# Shikimate kinase and a 63-residue minibinder

The target is shikimate kinase from Bacillota.

Target sequence: MKTNIVLIGMPGCGKSTFGKRLSKEIDFSFIDMDVYIETYSSQTIAQLWEVGEDHFRNIETAVCKLLTKENYTIVSSGGGIIKREENIRLLKKTSYIFFIDRPLELIMRDIDVSGRPLLKNDKQTLVGLFEQRIEQYRAAADFIIENDTTPATAVQQMHTFIQHLKLVEKESLSE

Starting binder sequence: REFTEEEKELMALIKAVQDMMSEARFRAYLAKRAGNTEGYERFSEEKREAKVLHAFLMELWGQ

Backbone model:
């Protein structure tokens, strides 16, 4: 029985913001997967990447295995979670996967207005990542959440899917 | 409670339409970057058409 929700998507698509908000609104736990990885490994994300990508991905997969033990939890995943099919297979055992599809143009505007300058090289990196990953996000997701208008509209879409998936009446259904 | 086969088929159809909406939007973005106005308008229309179907299917699922 699937009782968890995993949010996937590009950096800046709204995974943590919407995940935290949604968890409060439906009384689910919230896990930021990057924070969980750091706690599990006792190292920062940067330190893990210094060893190498395979090392980071091995830790990420180990965390995916641990997350299968969670219940009634919303998980904000790392942007690269889809690079290993095993991660998706593990998460789908106990989770529905929502792809938060925020247009890259809006992600870049969000960064520009935040006052944290994005150099031309950083913007080009995001374009390259999005072009490489969009098909994988779609393939991994059970449903897609459009984040192309307002935050309220995106969160409302998630509520609609949660209701249809019968997640908010979990105690009634499980007894 | 498990979903019926009919519900599973509807969920799969909804997802397929969502994939179409997402692809059309991405192609519209690429057309815009390339200065391809005709492509942008074409893909934007495809996205709108898929969105109408998506709304219908979501209503069907809610009954």
């Amino acid at each position: 029985m699937k009782t968890n929700i995993v949010l996937i998507g590009m950096p800046g698509c709204g995974k943590s913001t919407f995940g935290k908000r949604l968890s409060k609104e439906i009384d689910f736990s919230f896990i930021d997967m990057d924070v969980y990885i750091e706690t599990y490994s006792s190292q920062t994300i940067a330190q893990l990447w210094e060893v190498g990508e395979d090392h980071f991905r091995n830790i990420e997969t180990a965390v995916c295995k641990l997350l299968t033990k969670e219940n009634y939890t919303i998980v904000s995943s790392g942007g690269g979670i889809i690079k290993r099919e095993e991660n998706i297979r593990l998460l789908k055992k106990t989770s529905y996967i929502f792809f938060i599809d925020r247009p890259l143009e809006l992600i870049m505007r969000d960064i520009d207005v935040s006052g944290r300058p994005l150099l031309k090289n950083d913007k080009q990196t995001l374009v390259g990542l999005f072009e490489q990953r969009i098909e994988q996000y779609r393939a991994a997701a059970d449903f897609i959440i459009e984040n192309d208008t307002t935050p309220a509209t995106a969160v409302q879409q998630m509520h609609t899917f949660i209701q249809h998936l019968k997640l908010v009446e979990k105690e009634s259904l499980s007894e | 409670r498990e979903f019926t086969e009919e519900e599973k088929e509807l969920m799969a159809l909804i997802k397929a339409v969502q994939d179409m909406m997402s692809e059309a939007r991405f192609r519209a973005y690429l057309a815009k970057r390339a200065g391809n106005t005709e492509g942008y308008e074409r893909f934007s229309e495809e996205k709108r058409e898929a969105k109408v179907l998506h709304a219908f299917l979501m209503e069907l699922w809610g009954q």

Everything said here about structure or binding is a computed prediction; nothing has been measured.

1. The first design combines M11A/K15M/R25K in helix 1 of the binder. Computed binding goes down by a large margin, so the starting design remains the current lead. In the lead, the binder's Met11 lies against the target's Phe143. Lys15 hydrogen-bonds through its side chain to the backbone of target residues Arg138 and Ala141, and Arg25 forms salt bridges with target Glu146 and Asp148. The mutated complex has no reliable modelled placement, so its new contacts cannot be read. One likely factor is that methionine at position 15 cannot replace lysine's hydrogen bonds, but the three mutations are not separated.

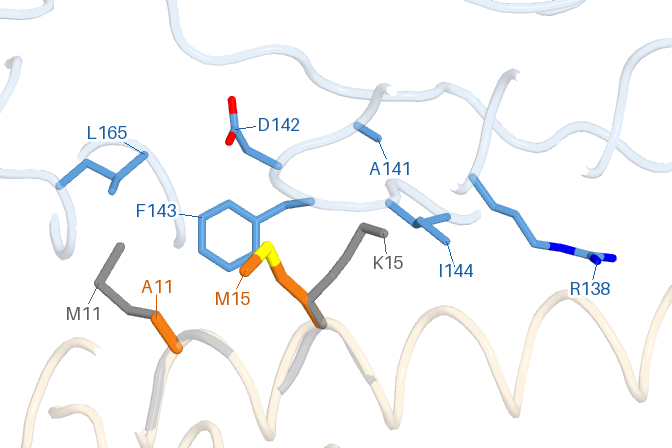
M11A and K15M laid onto the earlier pose, with old side chains gray, new ones orange, and target residues Arg138, Ala141, Asp142, Phe143, Ile144 and Leu165 blue. In every panel, a dashed line is a polar contact in that particular model; a bond that most other predictions lack is treated as absent in the text.

2. The next design carries F3I/I14L/F26L, three exchanges among hydrophobic residues. It comes out behind in the prediction, and the current lead stands. The binder's Phe3, in the loop before helix 1, rests on target Leu165; Ile3 makes only slight contact there and with target Tyr96. Leu14 keeps the contact Ile14 had with target Phe143. At position 26, phenylalanine touches target Phe130, Glu131 and Ile134, whereas leucine touches Leu104 and Phe130. The loss may reflect the missing aromatic rings at positions 3 and 26, though the design cannot say which matters more.

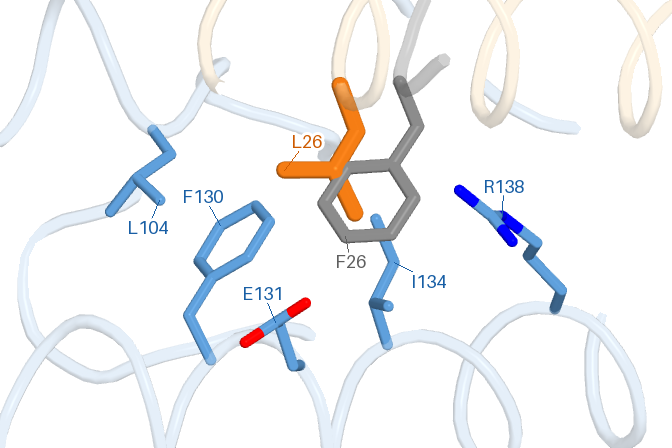
F26L beside target residues Leu104, Phe130, Glu131, Ile134 and Arg138.

3. The third design brings together E23F/R25S/K32E, all in helix 1. The mutations are predicted to be strongly harmful as a set, and the current lead is kept. In it, the binder's Glu23 pairs with target Arg138 while sitting near the like-charged target Glu135. Arg25 pairs with target Glu146 and Asp148, and Lys32 with target Glu105. No dependable pose emerges for the mutant. A plausible contributor is K32E, which would set a negative charge against the negative Glu105.

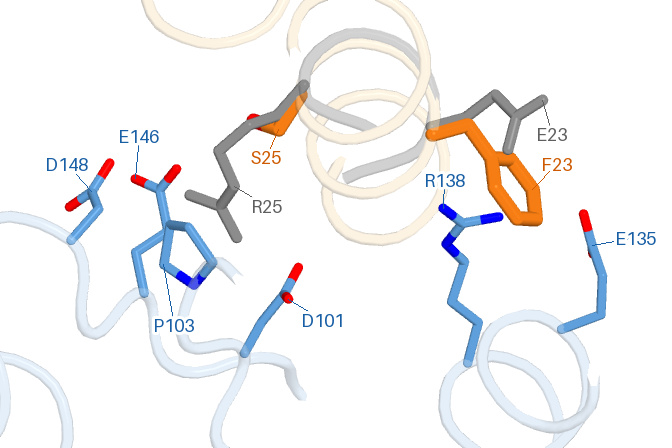
E23F and R25S laid onto the earlier pose, near target residues Asp101, Pro103, Glu135, Arg138, Glu146 and Asp148.

4. This design tests K15S/E23P/F26Y, again along helix 1. There is a large predicted loss, and the current lead does not change. The mutations affect Lys15's hydrogen bonds to the target backbone, Glu23's salt bridge with target Arg138, and Phe26's contacts with target Phe130, Glu131 and Ile134. The model gives no trustworthy view of what replaces them. Proline commonly disrupts a helix when placed within it, so E23P may well contribute, but the effects of the three mutations remain mixed.

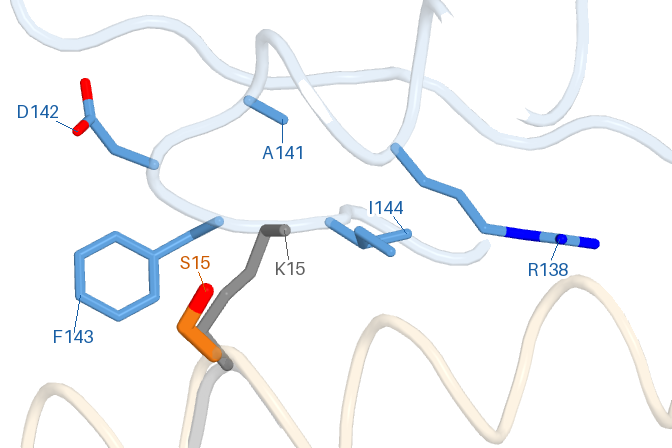
K15S laid onto the earlier pose, near target residues Arg138, Ala141, Asp142, Phe143 and Ile144.

5. Here F26Y/R33K in helix 1 join K47R in helix 2. The set is predicted to be harmless: computed binding is essentially unchanged, and the current lead is retained. Tyr26 still lies against target Phe130 but gives up Glu131 and Ile134. Lys33 loses the contact that Arg33 makes with target Val127. Arg47 keeps both salt bridges of Lys47, to target Glu146 and Asp148, as expected from its matching positive charge. Elsewhere, the binder's Arg25 exchanges its salt bridge with target Glu146 for one with Glu105, while Lys32 loses its own link to Glu105. Gains and losses may offset one another.

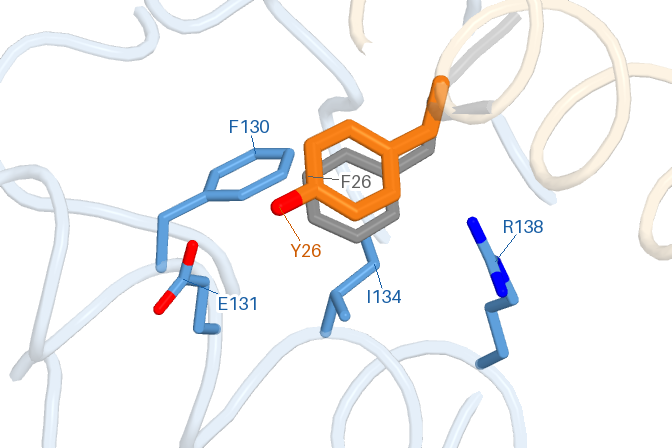
F26Y beside target residues Phe130, Glu131, Ile134 and Arg138.

6. The sixth design combines K15Y/M21N/K32Y in helix 1. Computed binding falls far below that of the current lead, which stays in place. Lys15 is the most engaged of the three original residues, hydrogen-bonding to the target backbone and lying against Ala141, Asp142 and Phe143. Met21 only grazes target Glu146, and Lys32 pairs with target Glu105. The new pose is too uncertain to show what the replacements do. Tyrosine's bulky ring may be a poor substitute for lysine's flexible chain at position 15, though this design does not isolate that mutation.

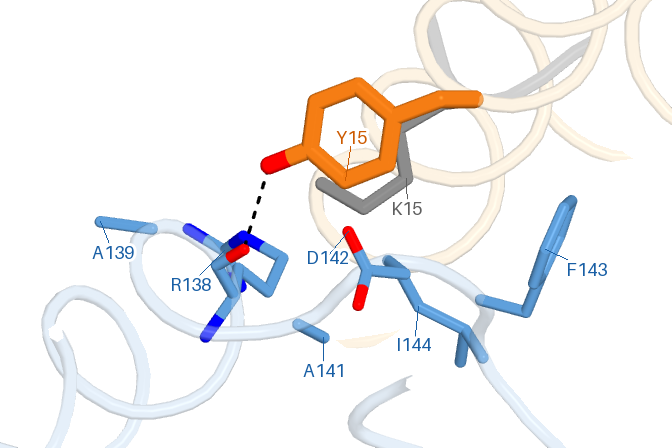
K15Y near target residues Arg138, Ala139, Ala141, Asp142, Phe143 and Ile144.

7. The next design pairs K15Y with S22G, both in helix 1. It too comes out far behind in the prediction, leaving the current lead unchanged. Besides the Lys15 contacts, this pair affects the binder's Ser22, which hydrogen-bonds to target Asp101 and Arg138 and also uses its backbone to bond with Arg138. Without a confident model, the surviving contacts are unknown. Glycine has no side chain with which to replace serine's hydrogen bonds, a possible part of the loss alongside K15Y.

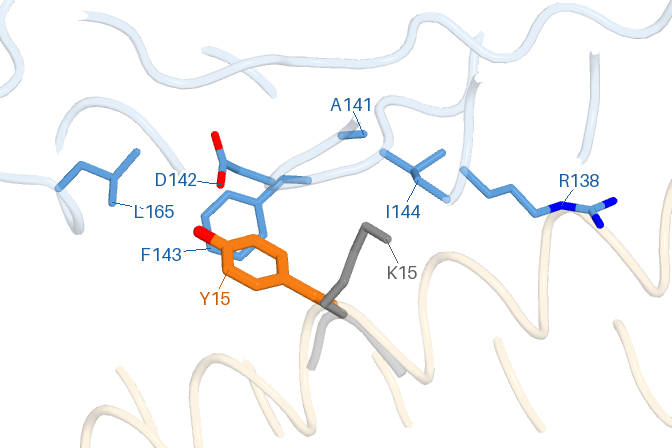
K15Y laid onto the earlier pose, near target residues Arg138, Ala141, Asp142, Phe143, Ile144 and Leu165.

8. This design makes K47R/R48A, neighboring mutations in helix 2. Computed binding goes up, and the double mutant becomes the current lead. Arg47 preserves the salt bridges of Lys47 with target Glu146 and Asp148. Position 48 has no steady target contact with either arginine or alanine, and Lys32's salt bridge with target Glu105 disappears. The contacts therefore do not explain the gain. Alanine is a good helix former, so R48A might help the binder itself, but that remains an inference, and the two mutations share the credit.

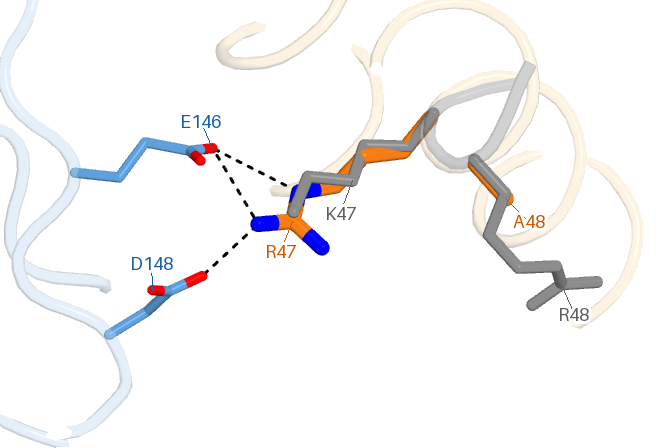
K47R and R48A near target residues Glu146 and Asp148.

9. Against the new lead, the ninth design introduces E23Q in helix 1 and K51V/W61Y in helix 2. The prediction shows a large loss, so the lead with Arg47 and Ala48 is kept. Gln23 still touches target Arg138 but no longer has the charge for a salt bridge. Val51 loses a slight contact with target Glu146. Trp61 covers target Phe143, Phe161, His164 and Leu165; Tyr61 reaches only Phe161 and His164, adding a backbone hydrogen bond to His164. New contacts from the binder's Phe3 to target Lys166 and from Arg33 to Val127 do not offset the loss. Tyrosine's smaller ring system may cover too little of this patch.

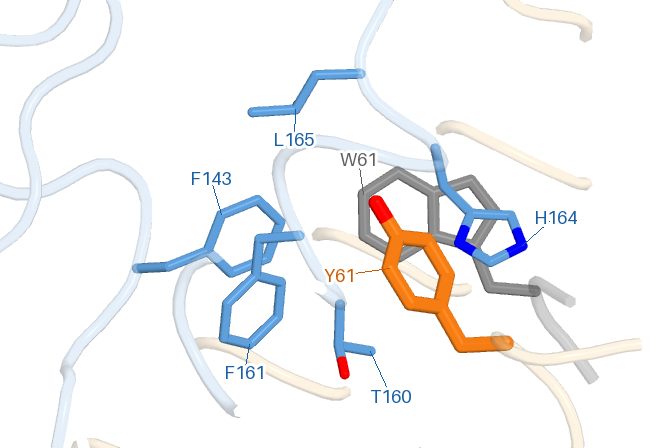
W61Y beside target residues Phe143, Thr160, Phe161, His164 and Leu165.

10. This design joins R1H, at the binder's first residue, to M58S in helix 2. The pair is predicted to be harmful, and the current lead remains. His1 gains a contact with target Lys166, where Arg1 had only brushed target Met1. Ser58, however, loses Met58's contact with target Phe161 and only grazes His164. Phe26 gains target Ile134. A small polar serine is a weak match for the aromatic Phe161, which may outweigh the new contacts.

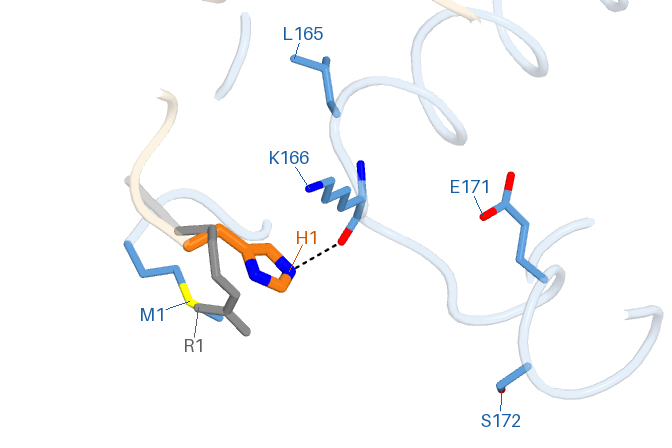
R1H near target residues Met1, Leu165, Lys166, Glu171 and Ser172.

11. Two adjacent mutations near the end of helix 2, W61Q/G62H, make up the next design. Computed binding goes down sharply, and the current lead holds. Gln61 forms a hydrogen bond with target His164 and stays against it, but gives up target Phe143, Phe161 and Leu165. Position 62 has only a slight contact with His164 before and after. The binder also gains a contact from Phe3 and a salt bridge from Glu7, both to target Lys166, and one from Phe26 to Ile134. These additions do not make up for the loss, probably because polar glutamine cannot replace tryptophan's broad hydrophobic surface.

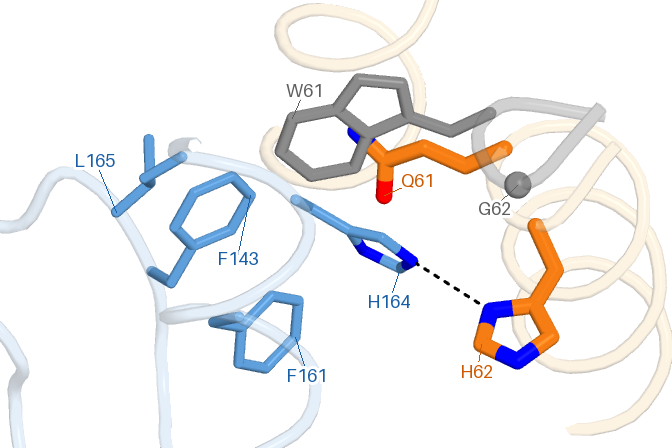
W61Q and G62H beside target residues Phe143, Phe161, His164 and Leu165.

12. The twelfth design places histidine at two aromatic positions, F3H/F26H. It falls behind the current lead in the prediction and is not carried forward. His3 exchanges Phe3's contact with target Leu165 for a hydrogen bond to target Tyr96. His26 keeps target Phe130 but loses Glu131, and the binder's Tyr29 lets go of target Leu104. Histidine is more polar than phenylalanine, which may suit these hydrophobic contacts less well; the two positions are not tested separately.

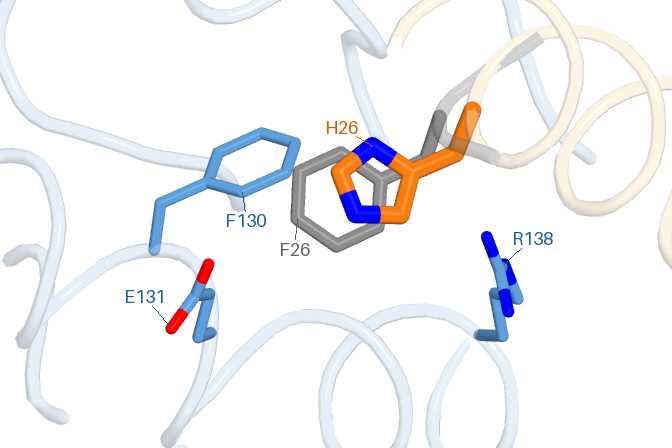
F26H beside target residues Phe130, Glu131 and Arg138.

13. This design combines D19V/R25H in helix 1 with E46R in helix 2. It comes out ahead in the prediction and becomes the current lead, retaining Arg47 and Ala48. Val19 rests on target Arg138, where Asp19 made only slight contact with Arg138 and Ile144. His25 keeps Arg25's contacts with target Pro103 and Asp148 but not its salt bridge with Asp148. Position 46 has no steady target contact either way. Lys15 no longer lies against target Ala141 and Asp142, though its hydrogen bonds to the target backbone persist. The firmer contact at Val19 may help, but the gain belongs to the set.

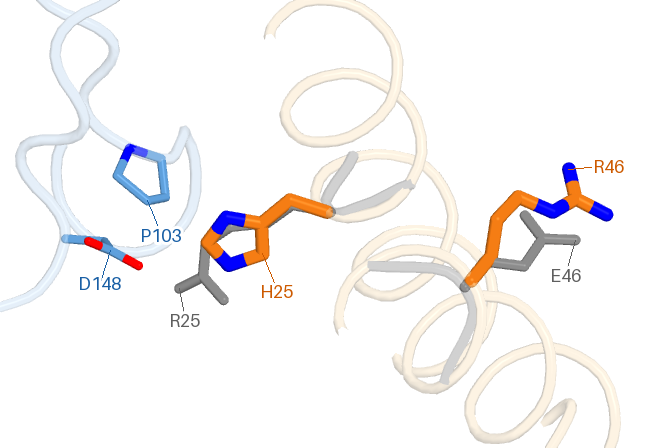
R25H and E46R near target residues Pro103 and Asp148.

14. Measured against this newer lead, the next design carries K15Y/V19D/W61S. Computed binding drops by a large margin, and the lead keeps Lys15, Val19 and Trp61. Those residues supply, respectively, hydrogen bonds to the backbone of target Arg138 and Ala141, contact with Arg138, and broad coverage of target Phe143, Phe161, His164 and Leu165. No firm placement is predicted for the mutant. Serine's small side chain cannot recreate tryptophan's coverage, a likely but unisolated contributor.

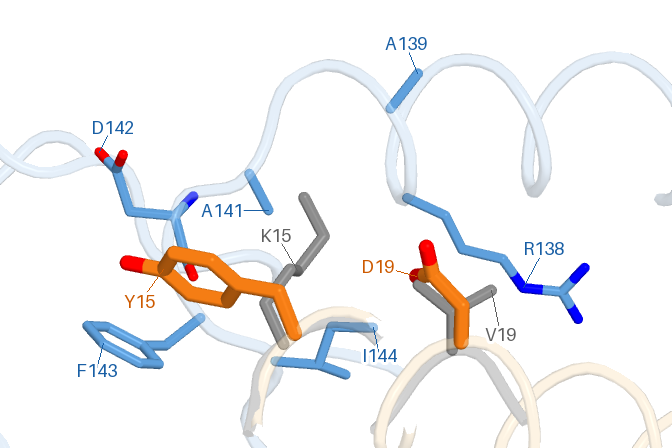
K15Y and V19D laid onto the earlier pose, near target residues Arg138, Ala139, Ala141, Asp142, Phe143 and Ile144.

15. This design makes V19L/K32Y in helix 1 and G62N in helix 2. There is a large predicted loss, and the current lead stays. Leu19 still lies against target Arg138, and Asn62, like Gly62, only skims target His164. Tyr32 loses a slight contact that Lys32 had with target Glu105. Such small differences do not account for the size of the drop, and no single mutation can be blamed.

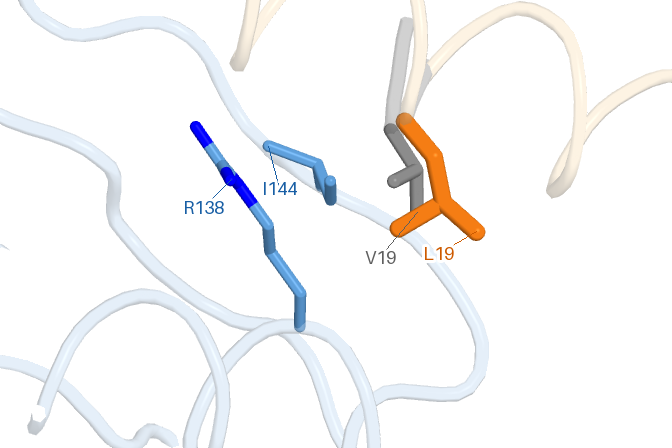
V19L beside target residues Arg138 and Ile144.

16. Next come K32R/R33S, neighboring mutations in helix 1. The pair is predicted to be harmful, so the current lead is unchanged. Arg32 forms a salt bridge with target Glu105, but Ser33 loses Arg33's contact with target Val127. The whole pose also shifts: Ile14 and Gln18 lose target Phe143, and Ser22 loses its backbone hydrogen bond to Arg138. New contacts include Arg1 with the backbone of target His164, Phe3 with Tyr96, and Lys15 with Ile144. Serine's shorter side chain may leave Val127 uncovered, though the shift blurs any local explanation.

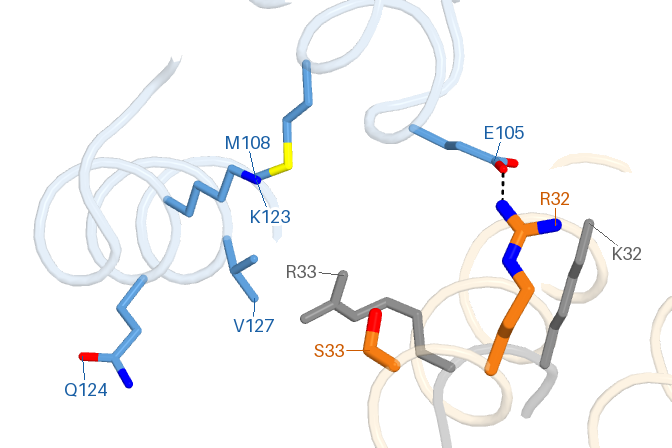
K32R and R33S near target residues Glu105, Met108, Lys123, Gln124 and Val127.

17. The last design combines M11V/Y29D in helix 1 with W61Y in helix 2. It comes out far behind in the prediction, and the current lead is kept. In that lead, Met11 touches target Phe143, Tyr29 lies against target Leu104 and Glu105, and Trp61 covers its four-residue patch. The mutant's pose is not reliable enough to compare contacts. Y29D would bring a negative charge toward Glu105, which may add to the harm, but the three effects cannot be separated.

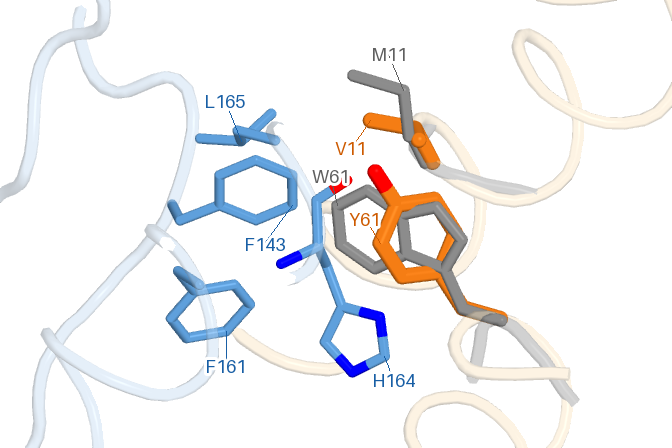
M11V and W61Y laid onto the earlier pose, near target residues Phe143, Phe161, His164 and Leu165.

The best-predicted design is the one from paragraph 13. It differs from the start by D19V/R25H/E46R/K47R/R48A, and its computed binding is better than the start's.

Final binder sequence: REFTEEEKELMALIKAVQVMMSEAHFRAYLAKRAGNTEGYERFSERRAEAKVLHAFLMELWGQ

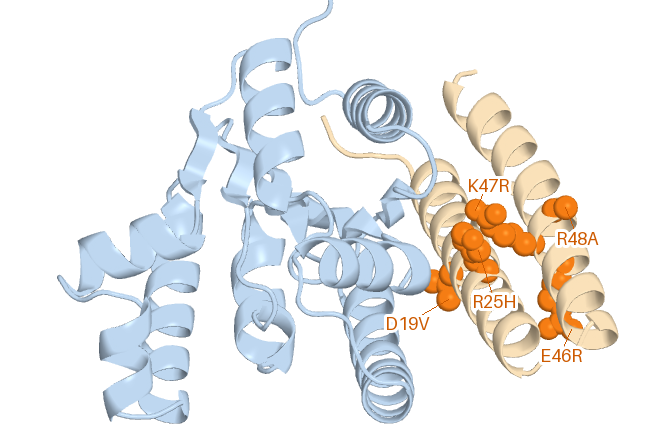
The whole final complex, with the target pale blue, the binder pale orange, and the side chains that differ from the start shown as orange spheres.

## What this target wants from a binder

The predictions favor a large aromatic residue at binder position 61, facing target Phe143, Phe161, His164 and Leu165. Tryptophan is the best choice tried: every design with tyrosine, glutamine or serine there suffers a large predicted loss, although each carries other mutations. Nearby, they favor keeping hydrophobic Met11 and Met58, and Phe3 against target Leu165.

Lysine is favored at position 15, where it hydrogen-bonds to the target backbone. Methionine, serine and tyrosine all appear in strongly losing designs, never alone. Ser22 and Glu23, which engage target Arg138, also look worth keeping, with the same caution.

At position 26, phenylalanine is a sound choice against target Phe130. Leucine and histidine occur in losing sets, while tyrosine is tolerated in one combination and not in another. Tyr29 suits target Leu104 and Glu105, where an added negative charge is best avoided.

A positive charge at position 47 suits target Glu146 and Asp148, and arginine and lysine make the same salt bridges. Position 25 does not need a full positive charge, since histidine appears in the best design. Valine at 19 belongs to that same successful set, but its own share is unproven. Positions 46 and 48 touch nothing steadily, so any benefit there probably comes from something other than direct contact.